Editing a nanobody against a DUF4279 domain-containing protein

The target, a DUF4279 domain-containing protein from Planctomycetia: MESSYANTDFDLRSSKPFDVLNAELSDACCILHYAESKDGTWSASYEADRLNDSATNDILAFIGVLDRLTEVAKQQLIECTTRDFNVGVNCWDTWGYNIGLSASTVSAVANVGCSISFTLYPMREPDGTPKIDEDGG

The starting nanobody, numbered sequentially like the target: DVQLQESGGGLVQAGGSLRLSCAASGSDLEDLVVGWWRQAPGKEREFVARIDDGFHAELADSVKGRFTISIDSAENTLALQMNRLKPEDTAVYYCFAEAGTIYWGQGTQVTVSS

This is the structural model for those sequences.
Amino acid sequence: MESSYANTDFDLRSSKPFDVLNAELSDACCILHYAESKDGTWSASYEADRLNDSATNDILAFIGVLDRLTEVAKQQLIECTTRDFNVGVNCWDTWGYNIGLSASTVSAVANVGCSISFTLYPMREPDGTPKIDEDGG
Amino acid sequence: DVQLQESGGGLVQAGGSLRLSCAASGSDLEDLVVGWWRQAPGKEREFVARIDDGFHAELADSVKGRFTISIDSAENTLALQMNRLKPEDTAVYYCFAEAGTIYWGQGTQVTVSS
């Protein structure tokens, strides 16, 4: 198996609900969740409506959605404490995997006041159990 | 030690909705990687959805746009809202939580009729 790009999610966290923003993002994108946490903060995750095969394309598509938000939704976005593009990678036991973002992509993310983070998904057995515990342990 | 109990499965007409719940004890779900897998008859278990630390969520491509995942922190329960159900969603749905090792619930049957 080879390591590969999985997806890019847009993750939000706020001290208060952002119902207008959530409604507009849910209409334009694929909503994964929108809920209140135990500490009273609100969080949500979304993916771009199209399947793309690169982090750059997914990020740029999502930035286009953010540009088209209404003023109320944009105000709720600004009020979020976390506005993050999370790049997912499926990891396998091969030699390294190189995934990069161009300077123009990084600049576009910064210009909309967002961050970039990475989630590395470890190998799994076909039934979903962790593979490494049997071999590495 | 984490213990998980699913509920909310049943028979539903295609196009309908169900909400699955997974009640947890032994740990706060918001501190874990938690989610759902499903297994249809004669098939291997299939990933459905997960949420990491109550914040970052991932869903399988086959359910994106139809399912959402959430944690009710007050009740320490994980939910899977399933909308626009299709016959191919018919399966036993298993809750899981990952805390050093993986814990599974007993499963709840979801059957979608045409």

All structures and outcomes described here were predicted by a model and have not been verified by measurement.

Design 1. E58Q+F96S was applied to the starting nanobody. Glu58 in CDR2 had lain against the target's Tyr121 and hydrogen-bonded to it, while Phe96 in CDR3 had no steady contact. The pair was predicted to be advantageous and became the parent. The binder shifted: Gln58 bonded to the target's Asn90, the Ala57 backbone reached target Asn7 and Asp9, and Glu30 left target Ser37 and Lys38. The new bonds may have helped, but neither edit was tested alone.

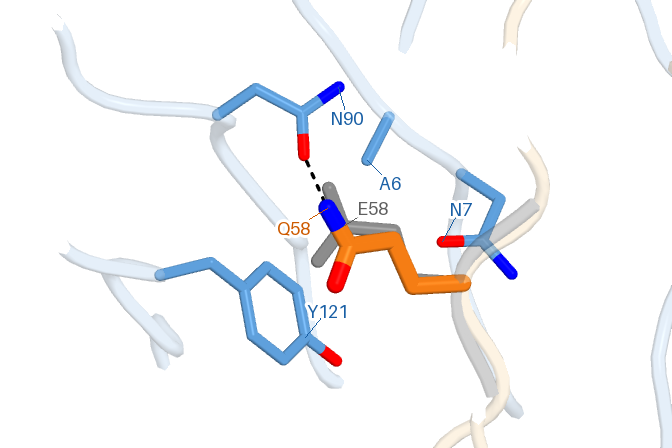
E58Q near target Ala6, Asn7, Asn90 and Tyr121, with the old binder laid onto the new pose, the old side chain gray, the new one orange and target residues blue. Throughout, dashed lines are the polar contacts of just the one model drawn; the discussion ignores those that don't recur across predictions.

Design 2. Q58Y+E98T replaced Gln58, which bonded to target Asn90 and touched Tyr121, and Glu98 of CDR3, which formed a salt bridge with target Arg124. The variant was a much poorer predicted binder and was dropped. The model could not place it reliably. Losing either polar interaction could have been responsible.

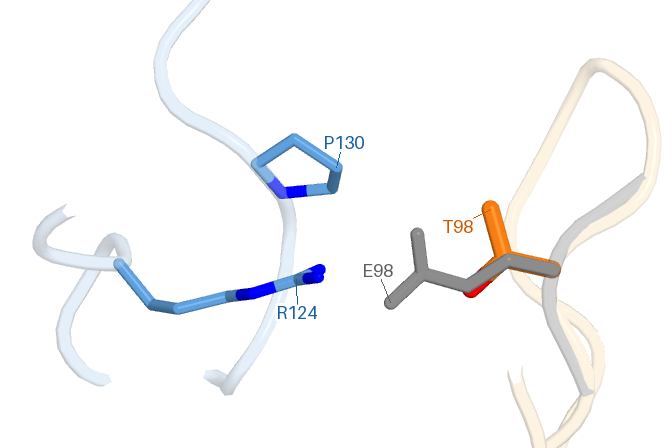
E98T overlaid on the parent's pose, with target Arg124 and Pro130.

Design 3. R50H+L59F altered CDR2, where Arg50 rested against the target's like-charged Arg124 and Leu59 grazed its Glu47. The edits were predicted to be tolerated, with no gain, so the parent stayed. His50 made no steady contact, and Phe59 remained marginal. Any relief of repulsion may have been offset by lost packing.

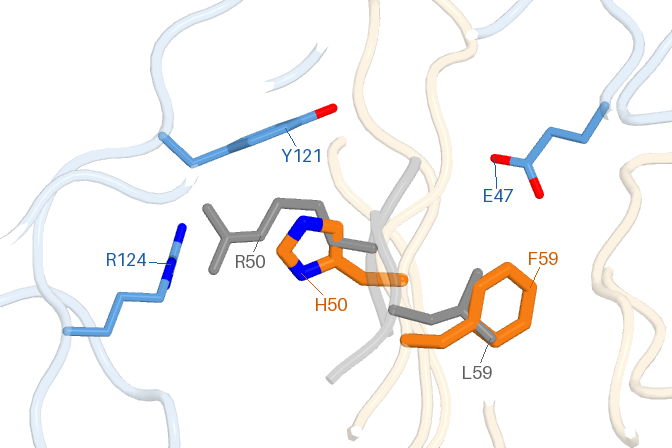
R50H+L59F with target Glu47, Tyr121 and Arg124.

Design 4. A57D changed a CDR2 alanine that touched target Leu32 and bonded through its backbone to target Asn7 and Asp9. The design underperformed severely in silico and was discarded. No dependable pose emerged. A carboxylate probably fitted badly beside hydrophobic Leu32 and the target's acidic Asp9 and Glu47.

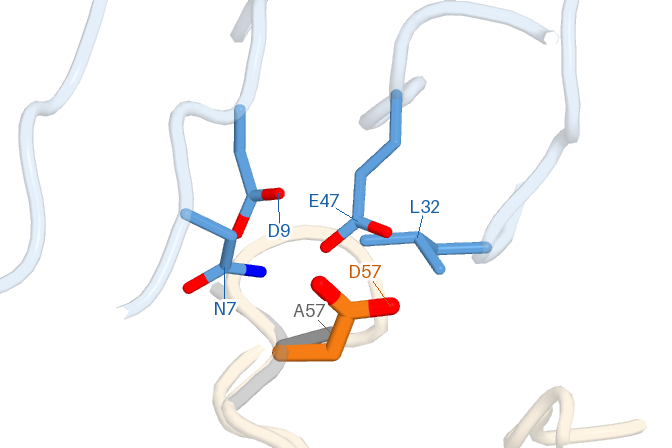
A57D overlaid on the parent's pose, with target Asn7, Asp9, Leu32 and Glu47.

Design 5. F55L removed a CDR2 ring that leaned on target His33, at a position whose backbone bonded to target Ser45. The edit was predicted to be damaging and was not kept. Its placement was uncertain, but the shorter, branched leucine may have lost the ring's contact while offering nothing in exchange.

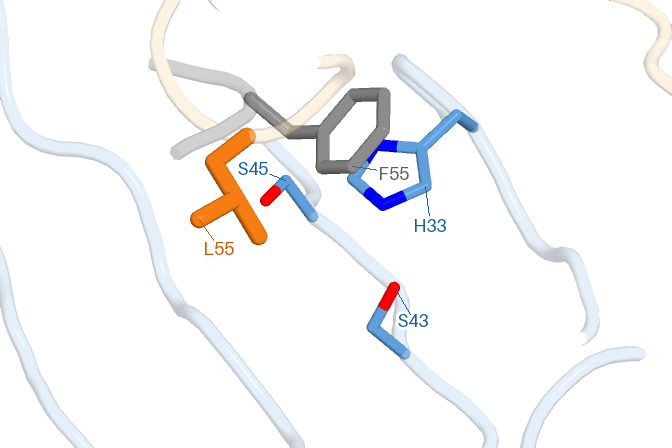
F55L with target His33, Ser43 and Ser45.

Design 6. F55R replaced the same phenylalanine, with its contacts to target His33 and Ser45. This edit was predicted to stabilize the complex greatly, and the design became the parent. Arg55 formed a salt bridge with target Asp11. Beside it, the binder's His56 left Asp11 but gained a backbone bond to target Asp9 and contact with Tyr121, while the Gly54 backbone bonded to target His33. A long, positive side chain evidently suited this acidic strand and may have helped the loop settle.

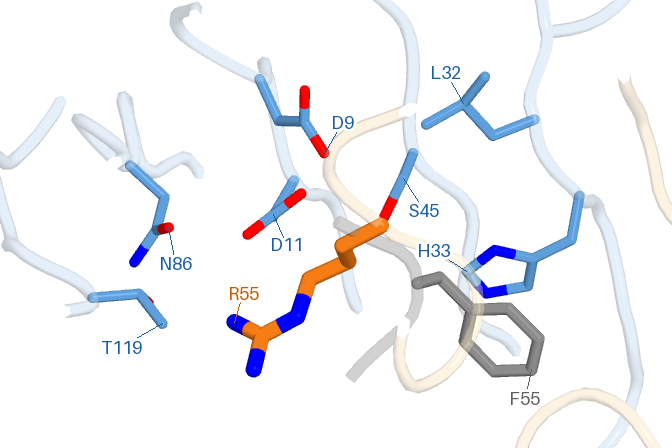
F55R with target Asp9, Asp11, Leu32, His33, Ser45, Asn86 and Thr119.

Design 7. Q58L exchanged the amide that bonded to target Asn90 for a hydrocarbon of similar size. The result was a far poorer predicted binder, and Gln58 was retained. No pose could be assigned with confidence. Since leucine's side chain cannot hydrogen-bond, the loss suggested that the amide mattered.

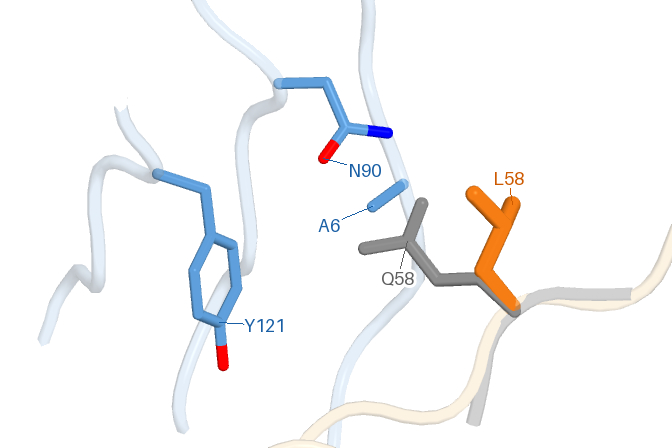
Q58L overlaid on the parent's pose, with target Ala6, Asn90 and Tyr121.

Design 8. E98I replaced the glutamate that paired with target Arg124 and lay against Pro130. It was predicted to destabilize the complex severely and was rejected. Ile98 found no steady partner, the binder's Trp37 lost target Gly128 and Thr129, and its Arg50 lost Arg124. The salt bridge had probably held this target loop against the nanobody.

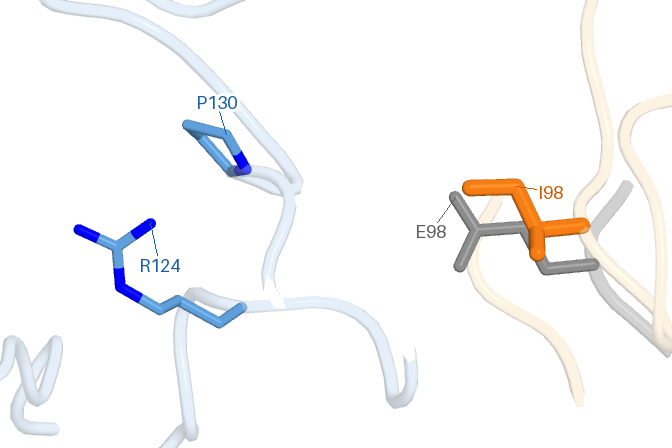
E98I with target Arg124 and Pro130.

Design 9. A57D+Q58L changed Ala57, which now bonded through its backbone to target Asn7 and Glu47 while touching Leu32, and Gln58, the partner of target Asn90. The combination underperformed badly in silico and was set aside. Its binding mode was unresolved. Each edit had already been harmful alone, and neither rescued the other.

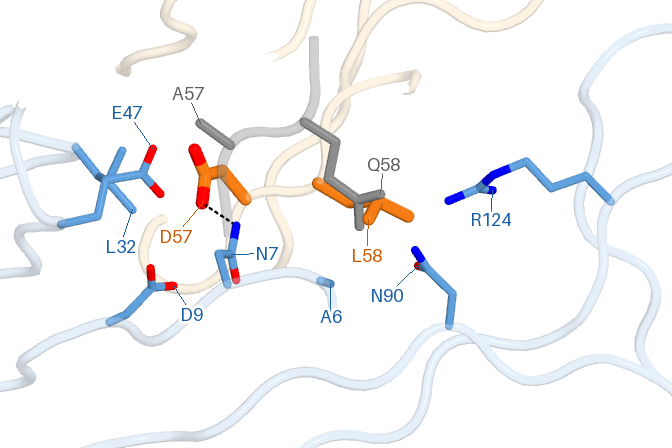
A57D+Q58L with target Ala6, Asn7, Asp9, Leu32, Glu47, Asn90 and Arg124.

Design 10. R55F+H56R moved the arginine one place along CDR2. Arg55 had paired with target Asp11. His56 had bonded to target Asn7 and Asn86, and through its backbone to Asp9 and Glu47, while nestling against Tyr121. The change was predicted to be highly damaging, and the parent stood. In a shifted pose, Arg56 took over the bridge to Asp11 and Phe55 returned to target His33, but the binder's Gly54 and Ala57 lost backbone bonds to His33 and Glu47, respectively. A bridge to Asp11 was apparently not sufficient, although undoing F55R could itself explain much of the loss.

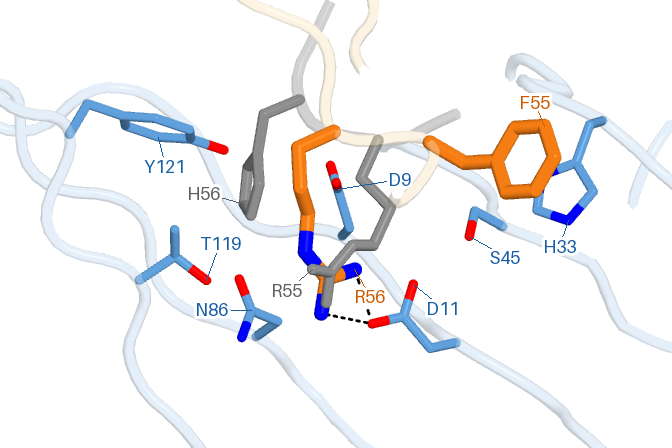
R55F+H56R with target Asp9, Asp11, His33, Ser45, Asn86, Thr119 and Tyr121.

Design 11. D53G+E98M replaced Asp53 in CDR2, which had no steady contact, and Glu98, which engaged target Arg124 and Pro130. This was a much poorer predicted binder and went no further. The model found no convincing arrangement. Loss of the salt bridge was the likeliest cause, as with isoleucine, though glycine might also have loosened CDR2.

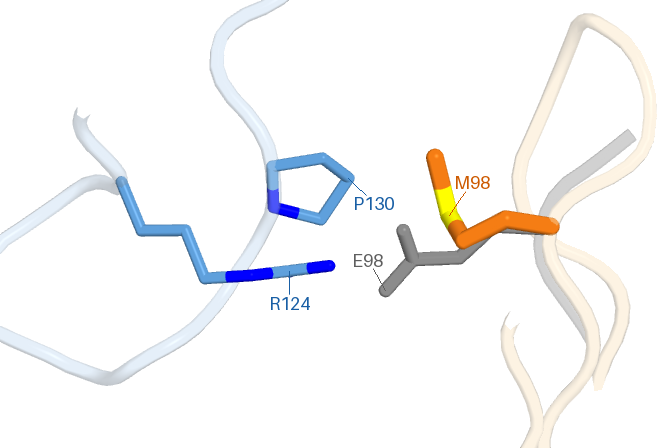
E98M overlaid on the parent's pose, with target Arg124 and Pro130.

Design 12. R55Q+A57Y took away the charge facing target Asp11 and enlarged the alanine beside target Leu32, Asn7 and Glu47. The edits were predicted to destabilize the complex strongly and were abandoned. The pose was uncertain. Glutamine could not form a salt bridge, and tyrosine may have crowded the backbone bonds, but their effects could not be separated.

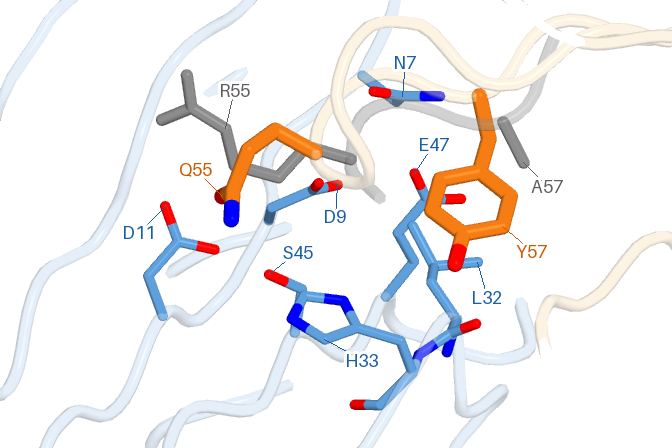
R55Q+A57Y overlaid on the parent's pose, with target Asn7, Asp9, Asp11, Leu32, His33, Ser45 and Glu47.

Design 13. E30L+D53N altered Glu30 in CDR1, which only brushed target Ala35, and Asp53, which had no steady partner. The design outperformed the parent in silico and replaced it. Leu30 settled against target His33, whereas Asn53 made no steady contact. The binder's Asp52 gained a hydrogen bond to target Tyr121 and His56 reached target Thr119, though Asp28 lost its salt bridge to target Lys38. Both the added packing and the removal of negative charge near an acidic target may have contributed.

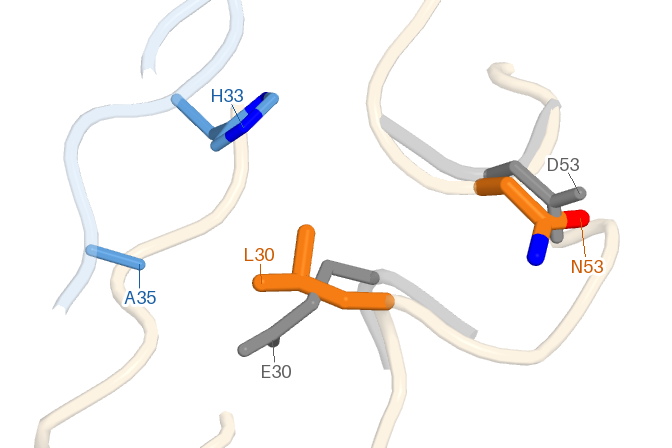
E30L+D53N with target His33 and Ala35.

Design 14. T101I changed a CDR3 threonine with no steady target contact. It was predicted to be tolerated, without benefit, and was not carried forward. Ile101 just reached target Ile132, probably too lightly to bury useful hydrophobic surface.

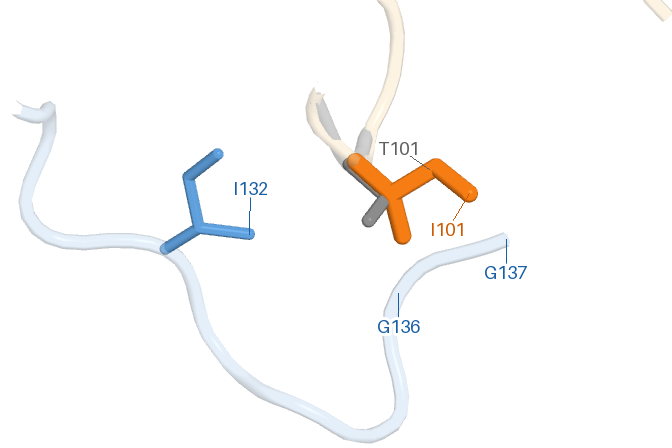
T101I with target Ile132, Gly136 and Gly137.

Design 15. H56F replaced the histidine that bonded to target Asn7, Asn86, Asp9 and Glu47 and also lay against Thr119 and Tyr121. The variant was a poorer predicted binder, so His56 stayed. Phe56 kept the packing and the backbone bond to Asp9 and added contact with target Gly88, but lost the bonds to Asn7, Asn86 and Glu47. The site appeared to need a ring that could also hydrogen-bond.

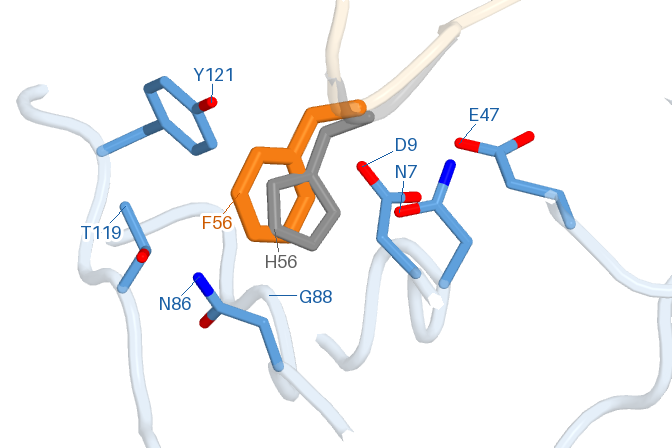
H56F with target Asn7, Asp9, Glu47, Asn86, Gly88, Thr119 and Tyr121.

Design 16. G100H+T101P altered neighboring CDR3 residues that lacked steady contacts. The pair was predicted to be tolerated but brought no advantage, leaving the parent in place. Neither new residue engaged the target, and the binder's Ile102 lost target Thr129. This part of the loop seemed to contribute little.

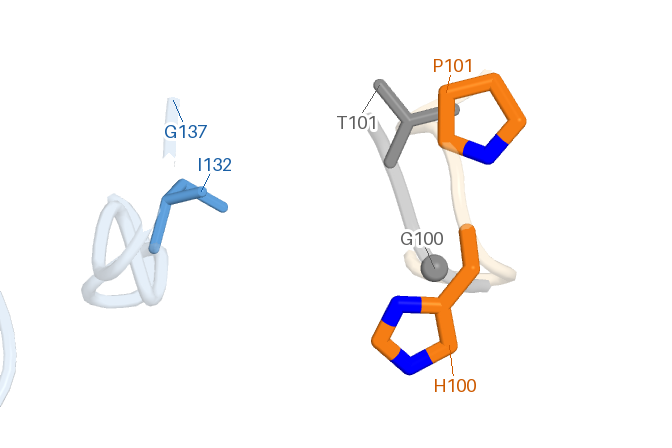
G100H+T101P with target Ile132 and Gly137.

Design 17. G54S+A57F enlarged two small CDR2 residues. The Gly54 backbone had bonded to target His33, and Ala57 had touched target Leu32 while its backbone bonded to Asn7 and Glu47. The edits were predicted to be very damaging and were rejected. No reliable complex was obtained. Phenylalanine probably lacked room, and serine may have disturbed a conformation that favored glycine.

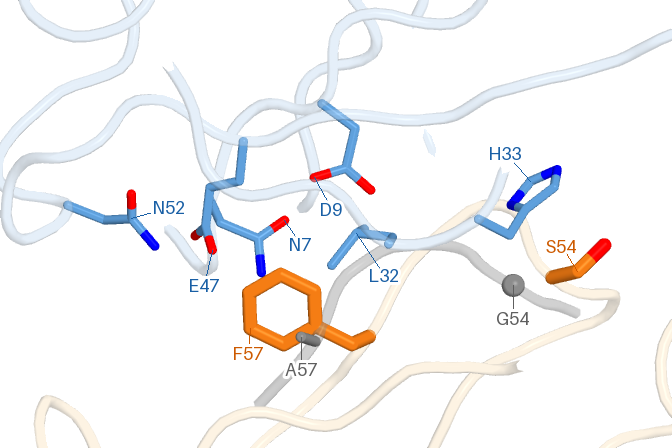
G54S+A57F overlaid on the parent's pose, with target Asn7, Asp9, Leu32, His33, Glu47 and Asn52.

The best overall was design 13, carrying E30L+D53N+F55R+E58Q+F96S, a far better predicted binder than the starting nanobody: DVQLQESGGGLVQAGGSLRLSCAASGSDLLDLVVGWWRQAPGKEREFVARIDNGRHAQLADSVKGRFTISIDSAENTLALQMNRLKPEDTAVYYCSAEAGTIYWGQGTQVTVSS

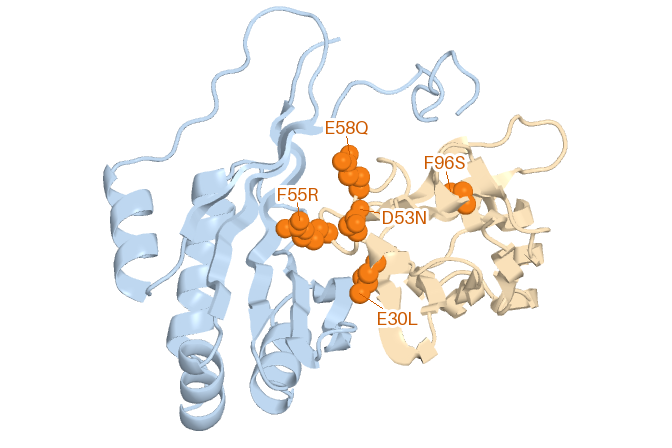
The final complex, with the target pale blue, the binder pale orange and the side chains that differ from the start as orange spheres.

The predictions favored a binder whose CDR2 lay closely along the target's strands. His56 supplied a polar ring that bonded to target Asn7 and Asn86, and Gln58 supplied an amide for target Asn90. Small residues at 54 and 57 accompanied backbone bonds to target His33, Asn7 and Glu47. Every design that replaced Ala57 with an acidic or aromatic residue fared much worse, though only aspartate was tested alone. Arginine was preferred at 55, near target Asp11, although its salt bridge was not among the steady contacts of the final model.

Outside CDR2, the predictions favored Glu98 opposite target Arg124, with the binder's Trp37 and Ile102 supporting the adjoining target loop. The binder's Leu30 covered target His33, and its framework Ile71 paired with the backbone of target Leu32. Edits at binder positions 50, 59, 100 and 101 made little difference. The changes to avoid were charge or bulk at 57, leucine at 55, and hydrophobic replacements for the polar side chains at 56, 58 and 98.